# Fitting a nanobody to a Bacteroidota helix-turn-helix protein

How does a binder grip a surface that is part grease and part bare backbone? The site on this helix-turn-helix domain-containing protein from Bacteroidota mixed largely hydrophobic helical residues with loops rich in glycine and acids. Hydrophobic side chains favor burial, but any backbone buried alongside them needs hydrogen-bond partners to replace the water it loses.

The target sequence: MNVELITRDDLEKFKKELFEEIRKHHPHPRRQEHEPRAWLKSFEVRKLLGISAGTLQNLRVNGTLPFKKIGGLMYYKYEDIQKLMEGGDDGE

The starting design, a 115-residue nanobody: QVQLVESGGALVQPGGSLRLSCAASGFTVSKYNSRWYRQAPGKEREWVAGMLVKPGVLSYEDSVKGRFTISRDDARNTVYLQMNSLKPEDTAVYYCNVPIGLNYWGQGTQVTVSS

Predicted starting complex, target first:
Amino acid sequence: MNVELITRDDLEKFKKELFEEIRKHHPHPRRQEHEPRAWLKSFEVRKLLGISAGTLQNLRVNGTLPFKKIGGLMYYKYEDIQKLMEGGDDGE
Amino acid sequence: QVQLVESGGALVQPGGSLRLSCAASGFTVSKYNSRWYRQAPGKEREWVAGMLVKPGVLSYEDSVKGRFTISRDDARNTVYLQMNSLKPEDTAVYYCNVPIGLNYWGQGTQVTVSS
């Protein structure tokens, strides 16, 4: 039985996804007033949401809060955190 | 006008219980996240408990977990903090916070736990 390996294609797909996010902000001349989307560390997320480390872990595990693990650290897109900060106002 | 008014702070003996209230006006509190903070004399304000509306989660700082309970009464537009098994280290001014727009805060209510 073959083991599952991270292929060059898997790495290129991840790279394309990341650069595609960056490119979405790069071609537009007005981006200077629009802060770049930030990746936040766990402690920043806990402070913004007002939650414990255990609660943040539960949100990761149950899929409510997307994250990326890089170098043993957890990173979160600001947009995903912002959705939870706004609460449940669906009136838009 | 948006207002948050805390009440219910008192002097209690160690092991006692107390319920704090945070009455909201000018908005519907159940639509927004809410939190409790406290500040002891000479110390920085610290987070105590929080309520996330989406996905409907309650969260507590480790030192109060199992003793404090955050809750909400939608009919009274009020957030509560039930504090049980109080200890002298729980002595502080307690604030409620709703992070909408200008990040609204109440004026605080004093809790003193003393023998």

Every structure and outcome here reflects a computer prediction, and none was measured in a lab. Residues are numbered sequentially along each chain, with no antibody numbering scheme.

In the starting model, the binder's CDR1 loop hydrogen-bonded to the target backbone through Lys31, Asn33 and Arg35. Its framework residue Trp47 lay against the target's Gly50, Ile51 and Ser52, and its CDR2 loop reached the same stretch and its surroundings. Each variant was made from the best design so far, the incumbent, and compared with it. All mutations were in the binder.

1. R35A with V53T was predicted to weaken binding greatly. In CDR1, Arg35 had hydrogen-bonded to the backbone of target Leu48, while Val53 in CDR2 had rested on target Gly87. Alanine cannot make that bond and threonine adds polarity to a packing contact, so either could have contributed. The variant had no reliable docked structure and was dropped.

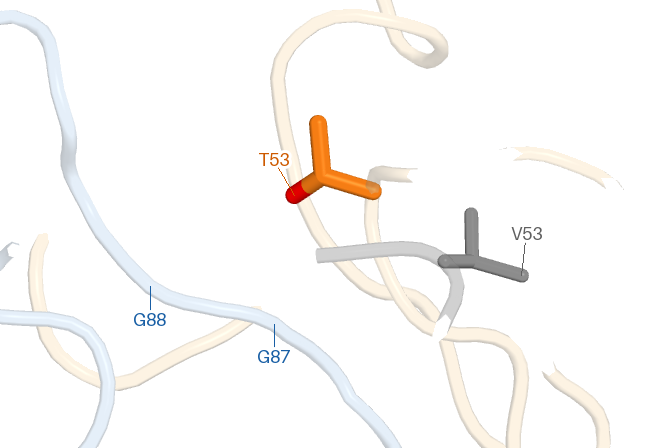
V53T beside target Gly87 and Gly88, with the old side chain in gray, the new one in orange and target residues in blue. Only one of the repeated predictions is pictured each time, with dashes for its possible hydrogen bonds; the discussion ignores those that don't recur across predictions.

2. The Y32F variant was expected to leave the binder about as able to bind. This CDR1 residue only grazed target Glu86, with or without its hydroxyl, which suggests the group was doing little. The incumbent kept its tyrosine.

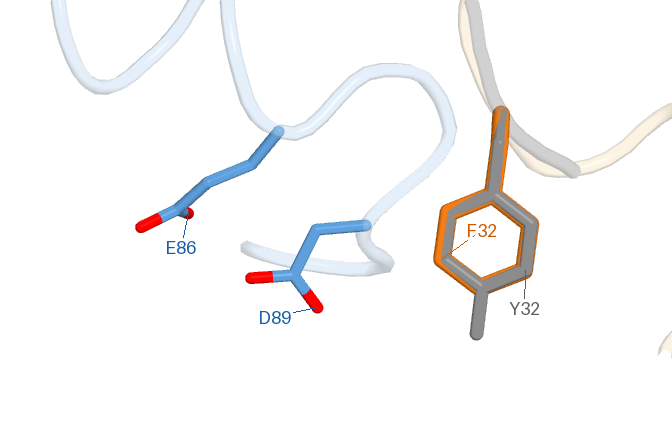
Y32F with target Glu86 and Asp89.

3. For R35T with V53L, the predicted outcome was a large loss of affinity. Threonine can donate a hydrogen bond, but was probably too short to reach target Leu48 as arginine had. Leucine also added bulk where Val53 met target Gly87. With no dependable model of the complex, the two effects could not be separated.

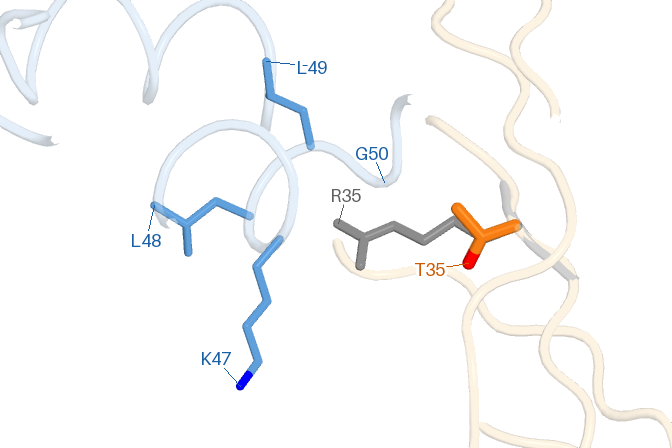
R35T overlaid on the earlier pose, near target Lys47 to Gly50.

4. R35V with S59V sharply weakened predicted binding, and no credible docking emerged. Ser59, in CDR2, had packed against target Ile51 and Thr55 while hydrogen-bonding to Thr55 and to both the side chain and backbone of target Ser52. Two valines meant giving up those bonds and the one from Arg35, a plausible cause of the loss.

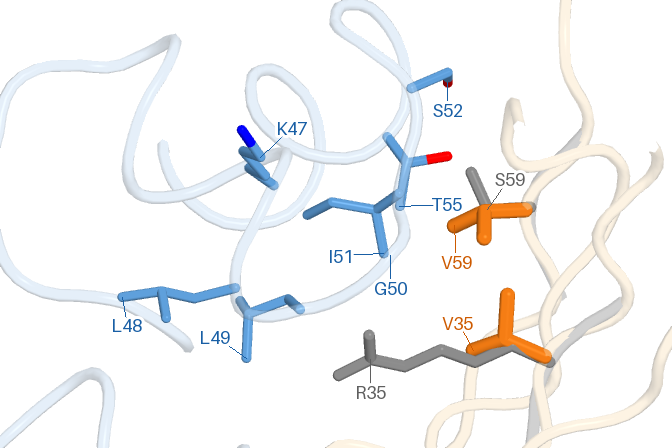
S59V and R35V overlaid on the earlier pose, with target Lys47 to Ser52 and Thr55.

5. The variant carrying L52I and S59R was predicted to be much less able to bind, and its placement was uncertain. The binder's Leu52, in CDR2, had packed against target Ile51, and isoleucine moves the branch closer to the backbone. Arginine offers plenty of donors, but may have been too large for the space that Ser59 filled beside target Ser52 and Thr55.

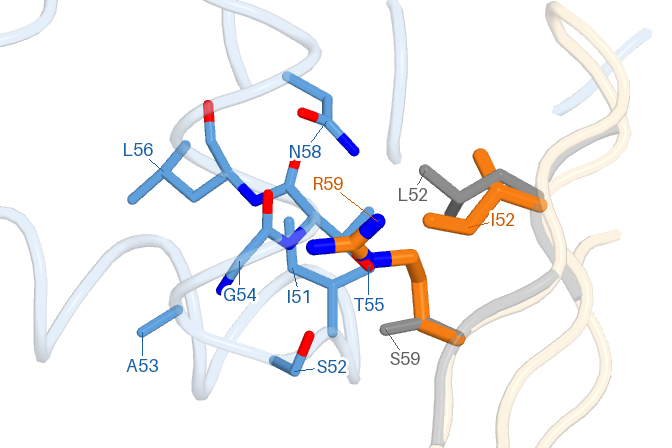
S59R and L52I overlaid on the earlier pose, with target Ile51 to Leu56 and Asn58.

6. For N33D with L58I, the prediction was a steep fall in affinity, with no trustworthy structure. Leu58 in CDR2 had only brushed target Thr55, whereas Asn33 had hydrogen-bonded to the backbone of target Leu84 and Met85. That made N33D the likelier cause, since aspartate keeps the shape but swaps a donor for a negative charge, a poor partner for backbone carbonyls.

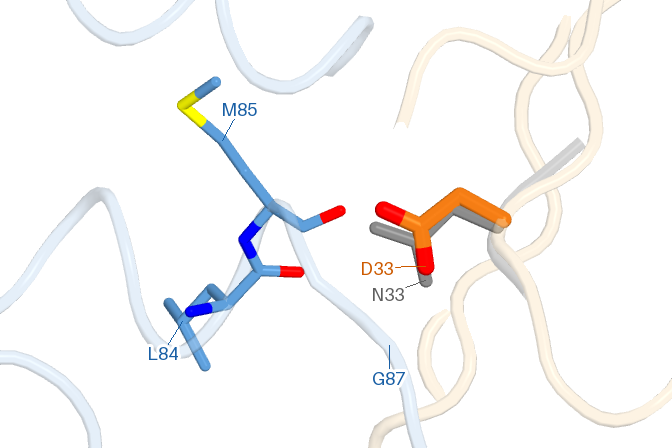
N33D overlaid on the earlier pose, near target Leu84, Met85 and Gly87.

7. N33Y alone was predicted to weaken binding severely, leaving no well-defined complex. This isolated position 33 as a sensitive one. A long aromatic side chain probably could not place a donor where the compact amide had met target Leu84 and Met85.

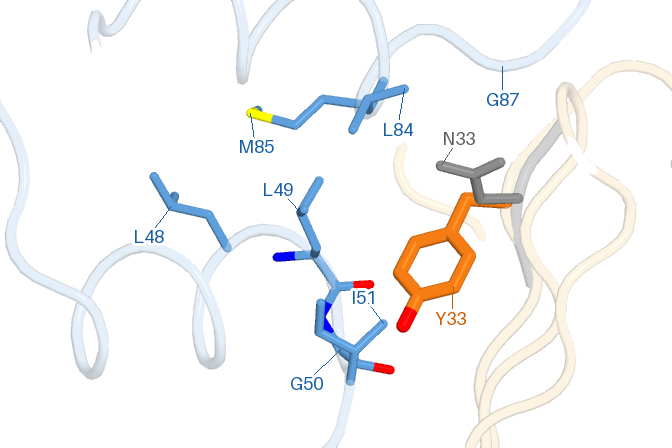
N33Y overlaid on the earlier pose, among target Leu48 to Ile51, Leu84, Met85 and Gly87.

8. The Y32H and R35M variant was expected to be far less able to bind, and could not be placed reliably. Tyr32 had made only a glancing contact with target Glu86, so suspicion fell mainly on position 35. Methionine keeps much of arginine's length but has neither its charge nor a donor for target Leu48. The starting design remained the incumbent.

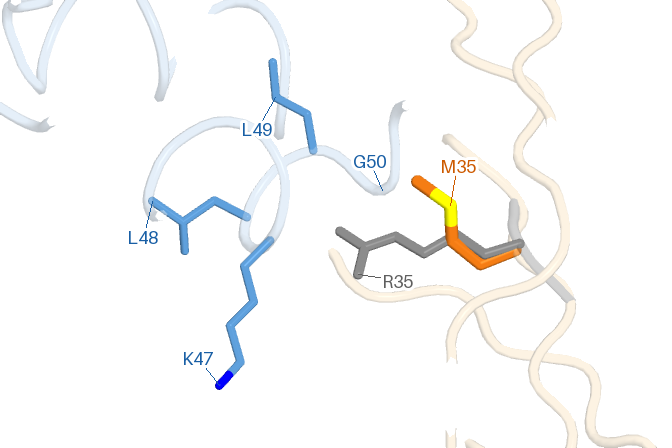
R35M overlaid on the earlier pose, near target Lys47 to Gly50.

9. For G50S with I100R, the predicted outcome was a gain of affinity. In CDR2, the binder's Gly50 had scarcely reached the target's own Gly50, and serine now hydrogen-bonded to that residue's backbone. Position 100, in CDR3, made no lasting contact before or after, though positive charge might suit the target's acidic tail. The binder's Lys31 also gained a salt bridge to target Glu92. Neither mutation could claim the gain alone, and both passed into the new incumbent.

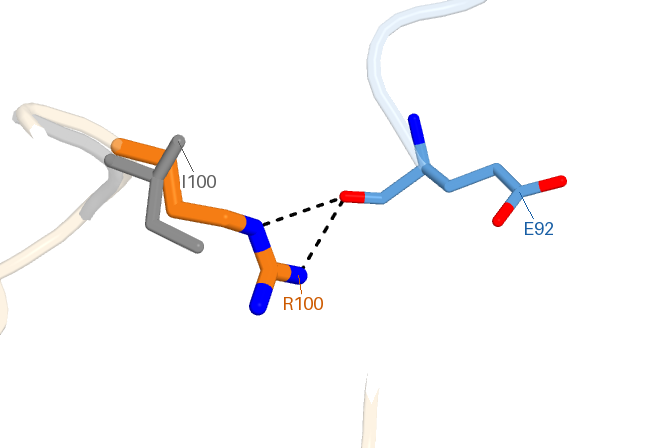
I100R with target Glu92.

10. S34T with L102S left predicted binding essentially unchanged. Neither position 34 in CDR1 nor position 102 in CDR3 held a steady contact with the target in either form. The binder's Tyr32 picked up packing against target Asp89 without evident benefit, and the mutations were not kept.

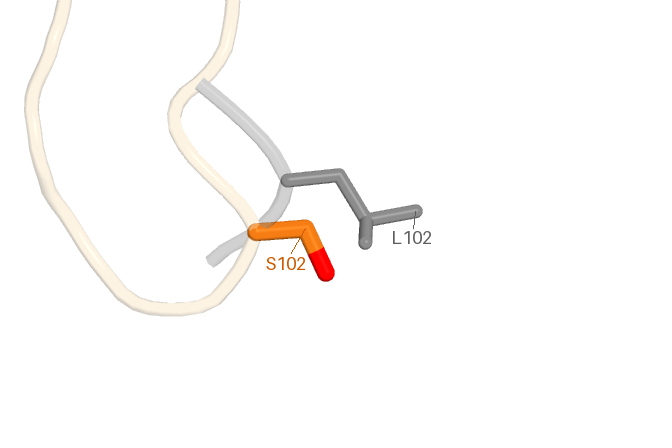
L102S, with no target residue close enough to be drawn.

11. The N33V variant was predicted to be much less able to bind, with no convincing docked arrangement. Valine is close to asparagine in size, so excess bulk was an unlikely explanation. Like aspartate and tyrosine, it presumably failed to reproduce the amide's hydrogen bonds to the backbone of target Leu84 and Met85.

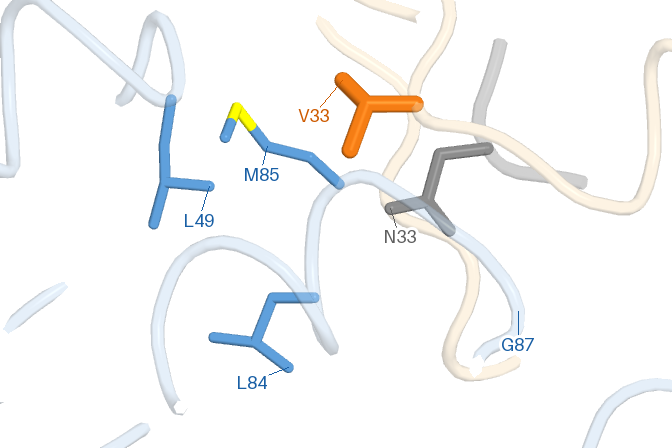
N33V near target Leu49, Leu84, Met85 and Gly87.

12. For R35Q with L52Y, the computed outcome was a large loss of affinity and an unresolved docking. In this incumbent, Arg35 bonded to target Leu48 and packed against Leu49. Glutamine retains a donor but is shorter and neutral, while tyrosine may have crowded the spot where the binder's Leu52 met target Ile51.

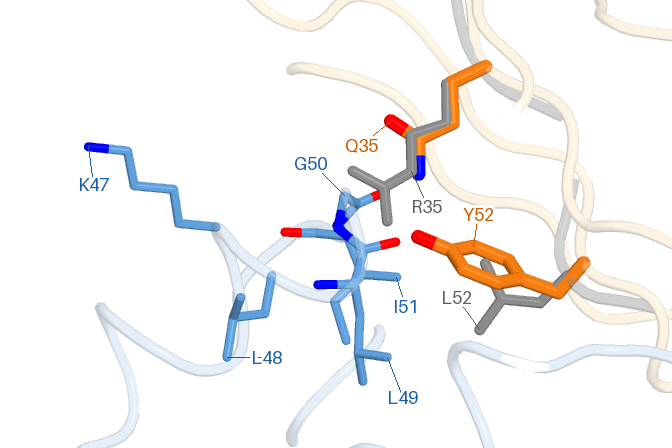
L52Y and R35Q overlaid on the earlier pose, with target Lys47 to Ile51.

13. P99F was predicted to strengthen binding. Proline at this CDR3 position had made no steady contact, whereas phenylalanine packed against target Met85, whose flexible, nonpolar side chain suits an aromatic ring. The binder's Lys31 also traded its salt bridge with target Glu92 for packing and a salt bridge with Asp89. The new hydrophobic contact was a likely contributor to the gain, and this variant became the incumbent.

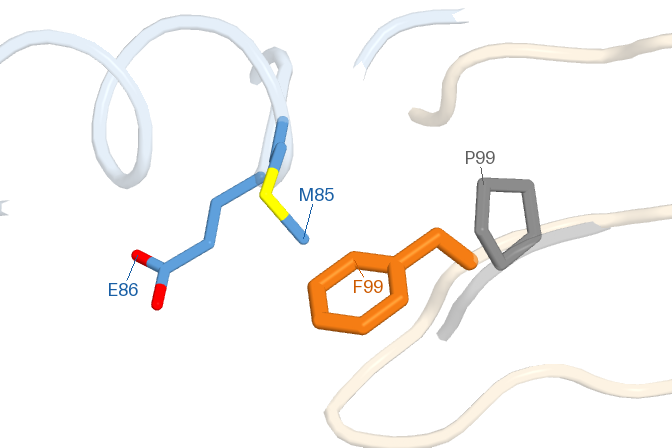
P99F with target Met85 and Glu86.

14. The S50D and F99Y variant was expected to leave the binder far less able to bind, and gave no reliable complex. Aspartate replaced the hydroxyl that had bonded to the backbone of target Gly50 with a charge that is costly to bury. Tyrosine added a polar tip to the ring lying on target Met85. Either might have been responsible.

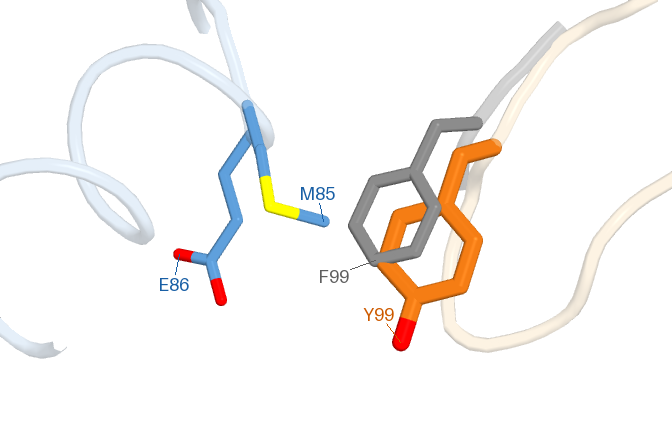
F99Y overlaid on the earlier pose, beside target Met85 and Glu86.

15. For S59P with F99N, the prediction was a heavy loss of affinity, with no settled binding mode. Proline removed the hydroxyl that had bonded to target Ser52 and Thr55, and it constrains the backbone too. Asparagine put a polar amide in place of the ring against target Met85, so two separate contacts were probably damaged.

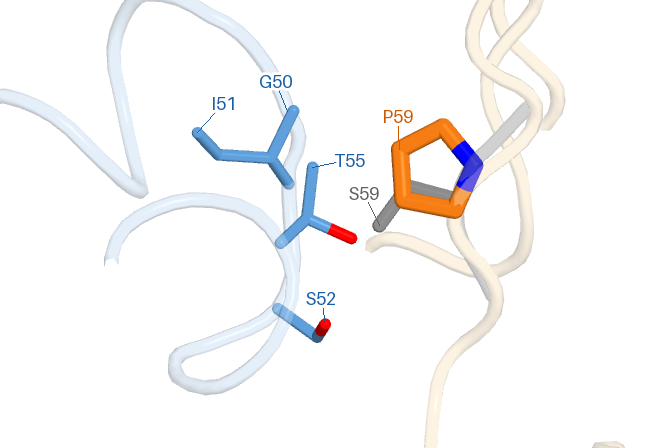
S59P overlaid on the earlier pose, with target Gly50, Ile51, Ser52 and Thr55.

16. S50N with F99M was predicted to weaken binding drastically, and its docking was uncertain. Methionine could in principle have packed against target Met85 as phenylalanine had. Asparagine, like aspartate, may have been too big for serine's place against target Gly50, but the earlier contacts could not settle which mutation mattered.

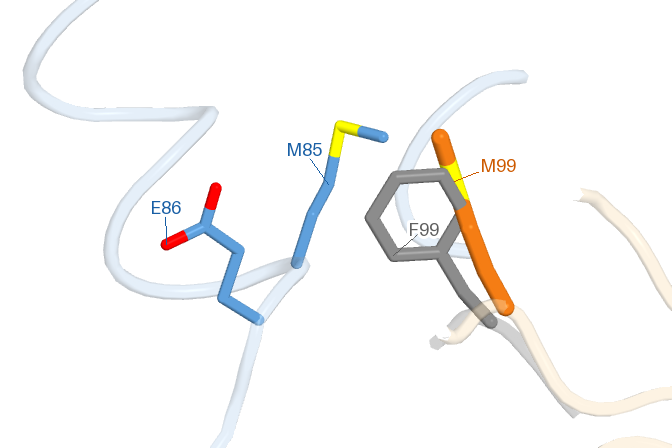
F99M overlaid on the earlier pose, beside target Met85 and Glu86.

17. The variant with S50G and P55V was predicted to be about as able to bind as the incumbent. Glycine gave up the hydrogen bond to target Gly50, and Val55 in CDR2 packed against target Thr64 as proline had. The binder shifted, bringing its Leu52 against target Leu49, while its Lys31 lost hold of target Asp89 and its Lys54 left target Gly88. The serine's bond therefore seemed dispensable, at least in this combination. The incumbent stayed.

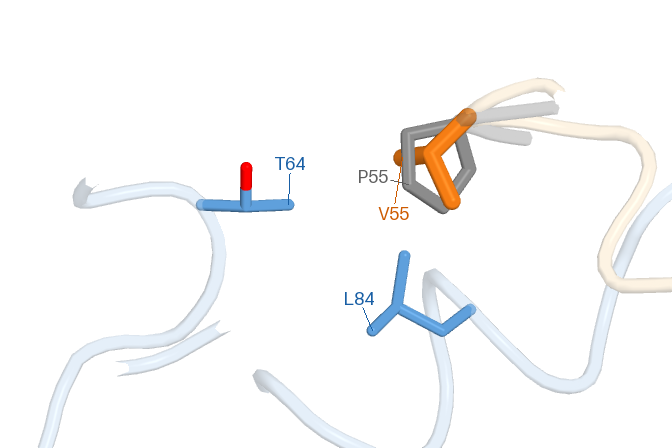
P55V near target Thr64 and Leu84, with the old binder overlaid on the new pose.

18. For R35S with L52T, the predicted outcome was a large loss of affinity, without a dependable structure. Serine probably fell well short of the backbone of target Leu48 that arginine had reached. Threonine also offered target Ile51 less hydrophobic surface than leucine had, so both mutations were suspect.

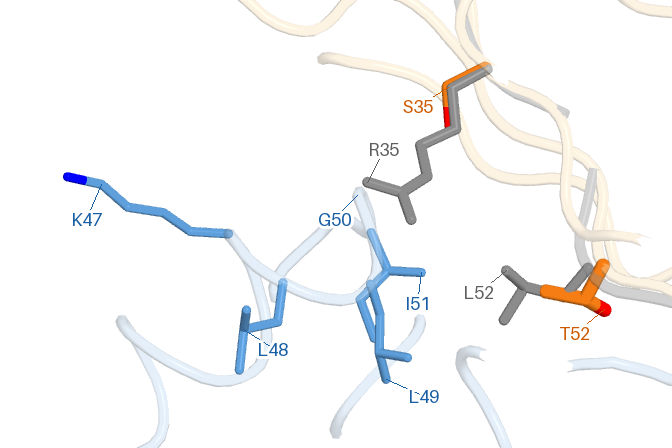
R35S and L52T overlaid on the earlier pose, with target Lys47 to Ile51.

19. R35K with F99L was predicted to strengthen binding. Arginine had bonded to the backbone of target Leu48 alone, while lysine reached both Leu48 and Leu49. It was the only replacement at position 35 to stay long and positively charged, which suits the carbonyls exposed at the end of a helix. Leu99 kept the contact with target Met85 and added Glu86. The binder's Tyr32 now packed against target Glu86 and Gly88, and its Asn33 gained a backbone-to-backbone bond with Glu86, though its Lys54 lost contact with Gly88. The credit could not be divided, and both mutations were kept.

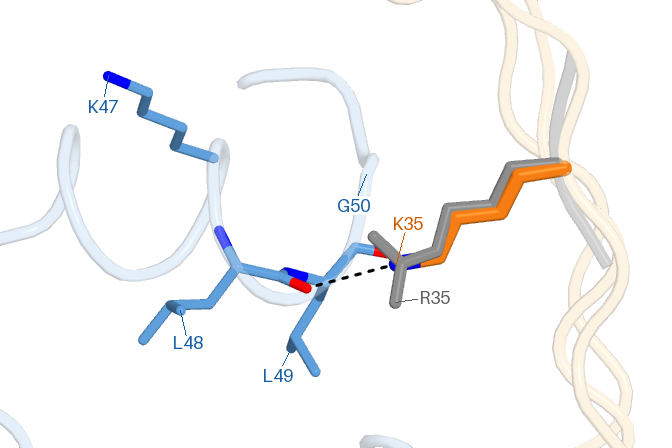
R35K with target Lys47 to Gly50.

That last variant was the best overall. It differed from the start by R35K, G50S, P99L and I100R, had a confidently modelled interface, and was predicted to bind far better.

The final sequence: QVQLVESGGALVQPGGSLRLSCAASGFTVSKYNSKWYRQAPGKEREWVASMLVKPGVLSYEDSVKGRFTISRDDARNTVYLQMNSLKPEDTAVYYCNVLRGLNYWGQGTQVTVSS

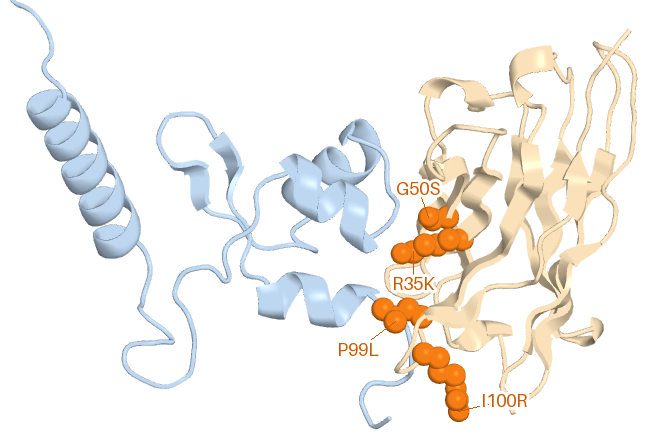
The final complex, with the target in pale blue, the binder in pale orange and the side chains that differ from the start as orange spheres.

Above all, the predictions favored well-placed hydrogen bonds to this target's backbone. That meant asparagine at binder position 33 for target Leu84 and Met85, and a long, positive side chain at 35 for the helix end at target Leu48 and Leu49. They also favored serine at 59 for target Ser52 and Thr55, and a small residue, serine or glycine, at 50.

Around those bonds, the favored designs placed leucine or phenylalanine at binder position 99 against target Met85. They retained Trp47 and Leu52 against target Ile51, and Val53 against target Gly87. The binder's Lys31 paired with the acidic tail, at Asp89 in the final model, although Trp47 and Lys31 were never varied.

The predictions argued against aspartate, tyrosine or valine at 33, short or neutral residues at 35, anything larger than serine at 50, and replacing the serine at 59. Polar residues at 99 also appeared only in variants predicted to bind far worse. Apart from position 33, these warnings came from paired mutations, so they were less certain.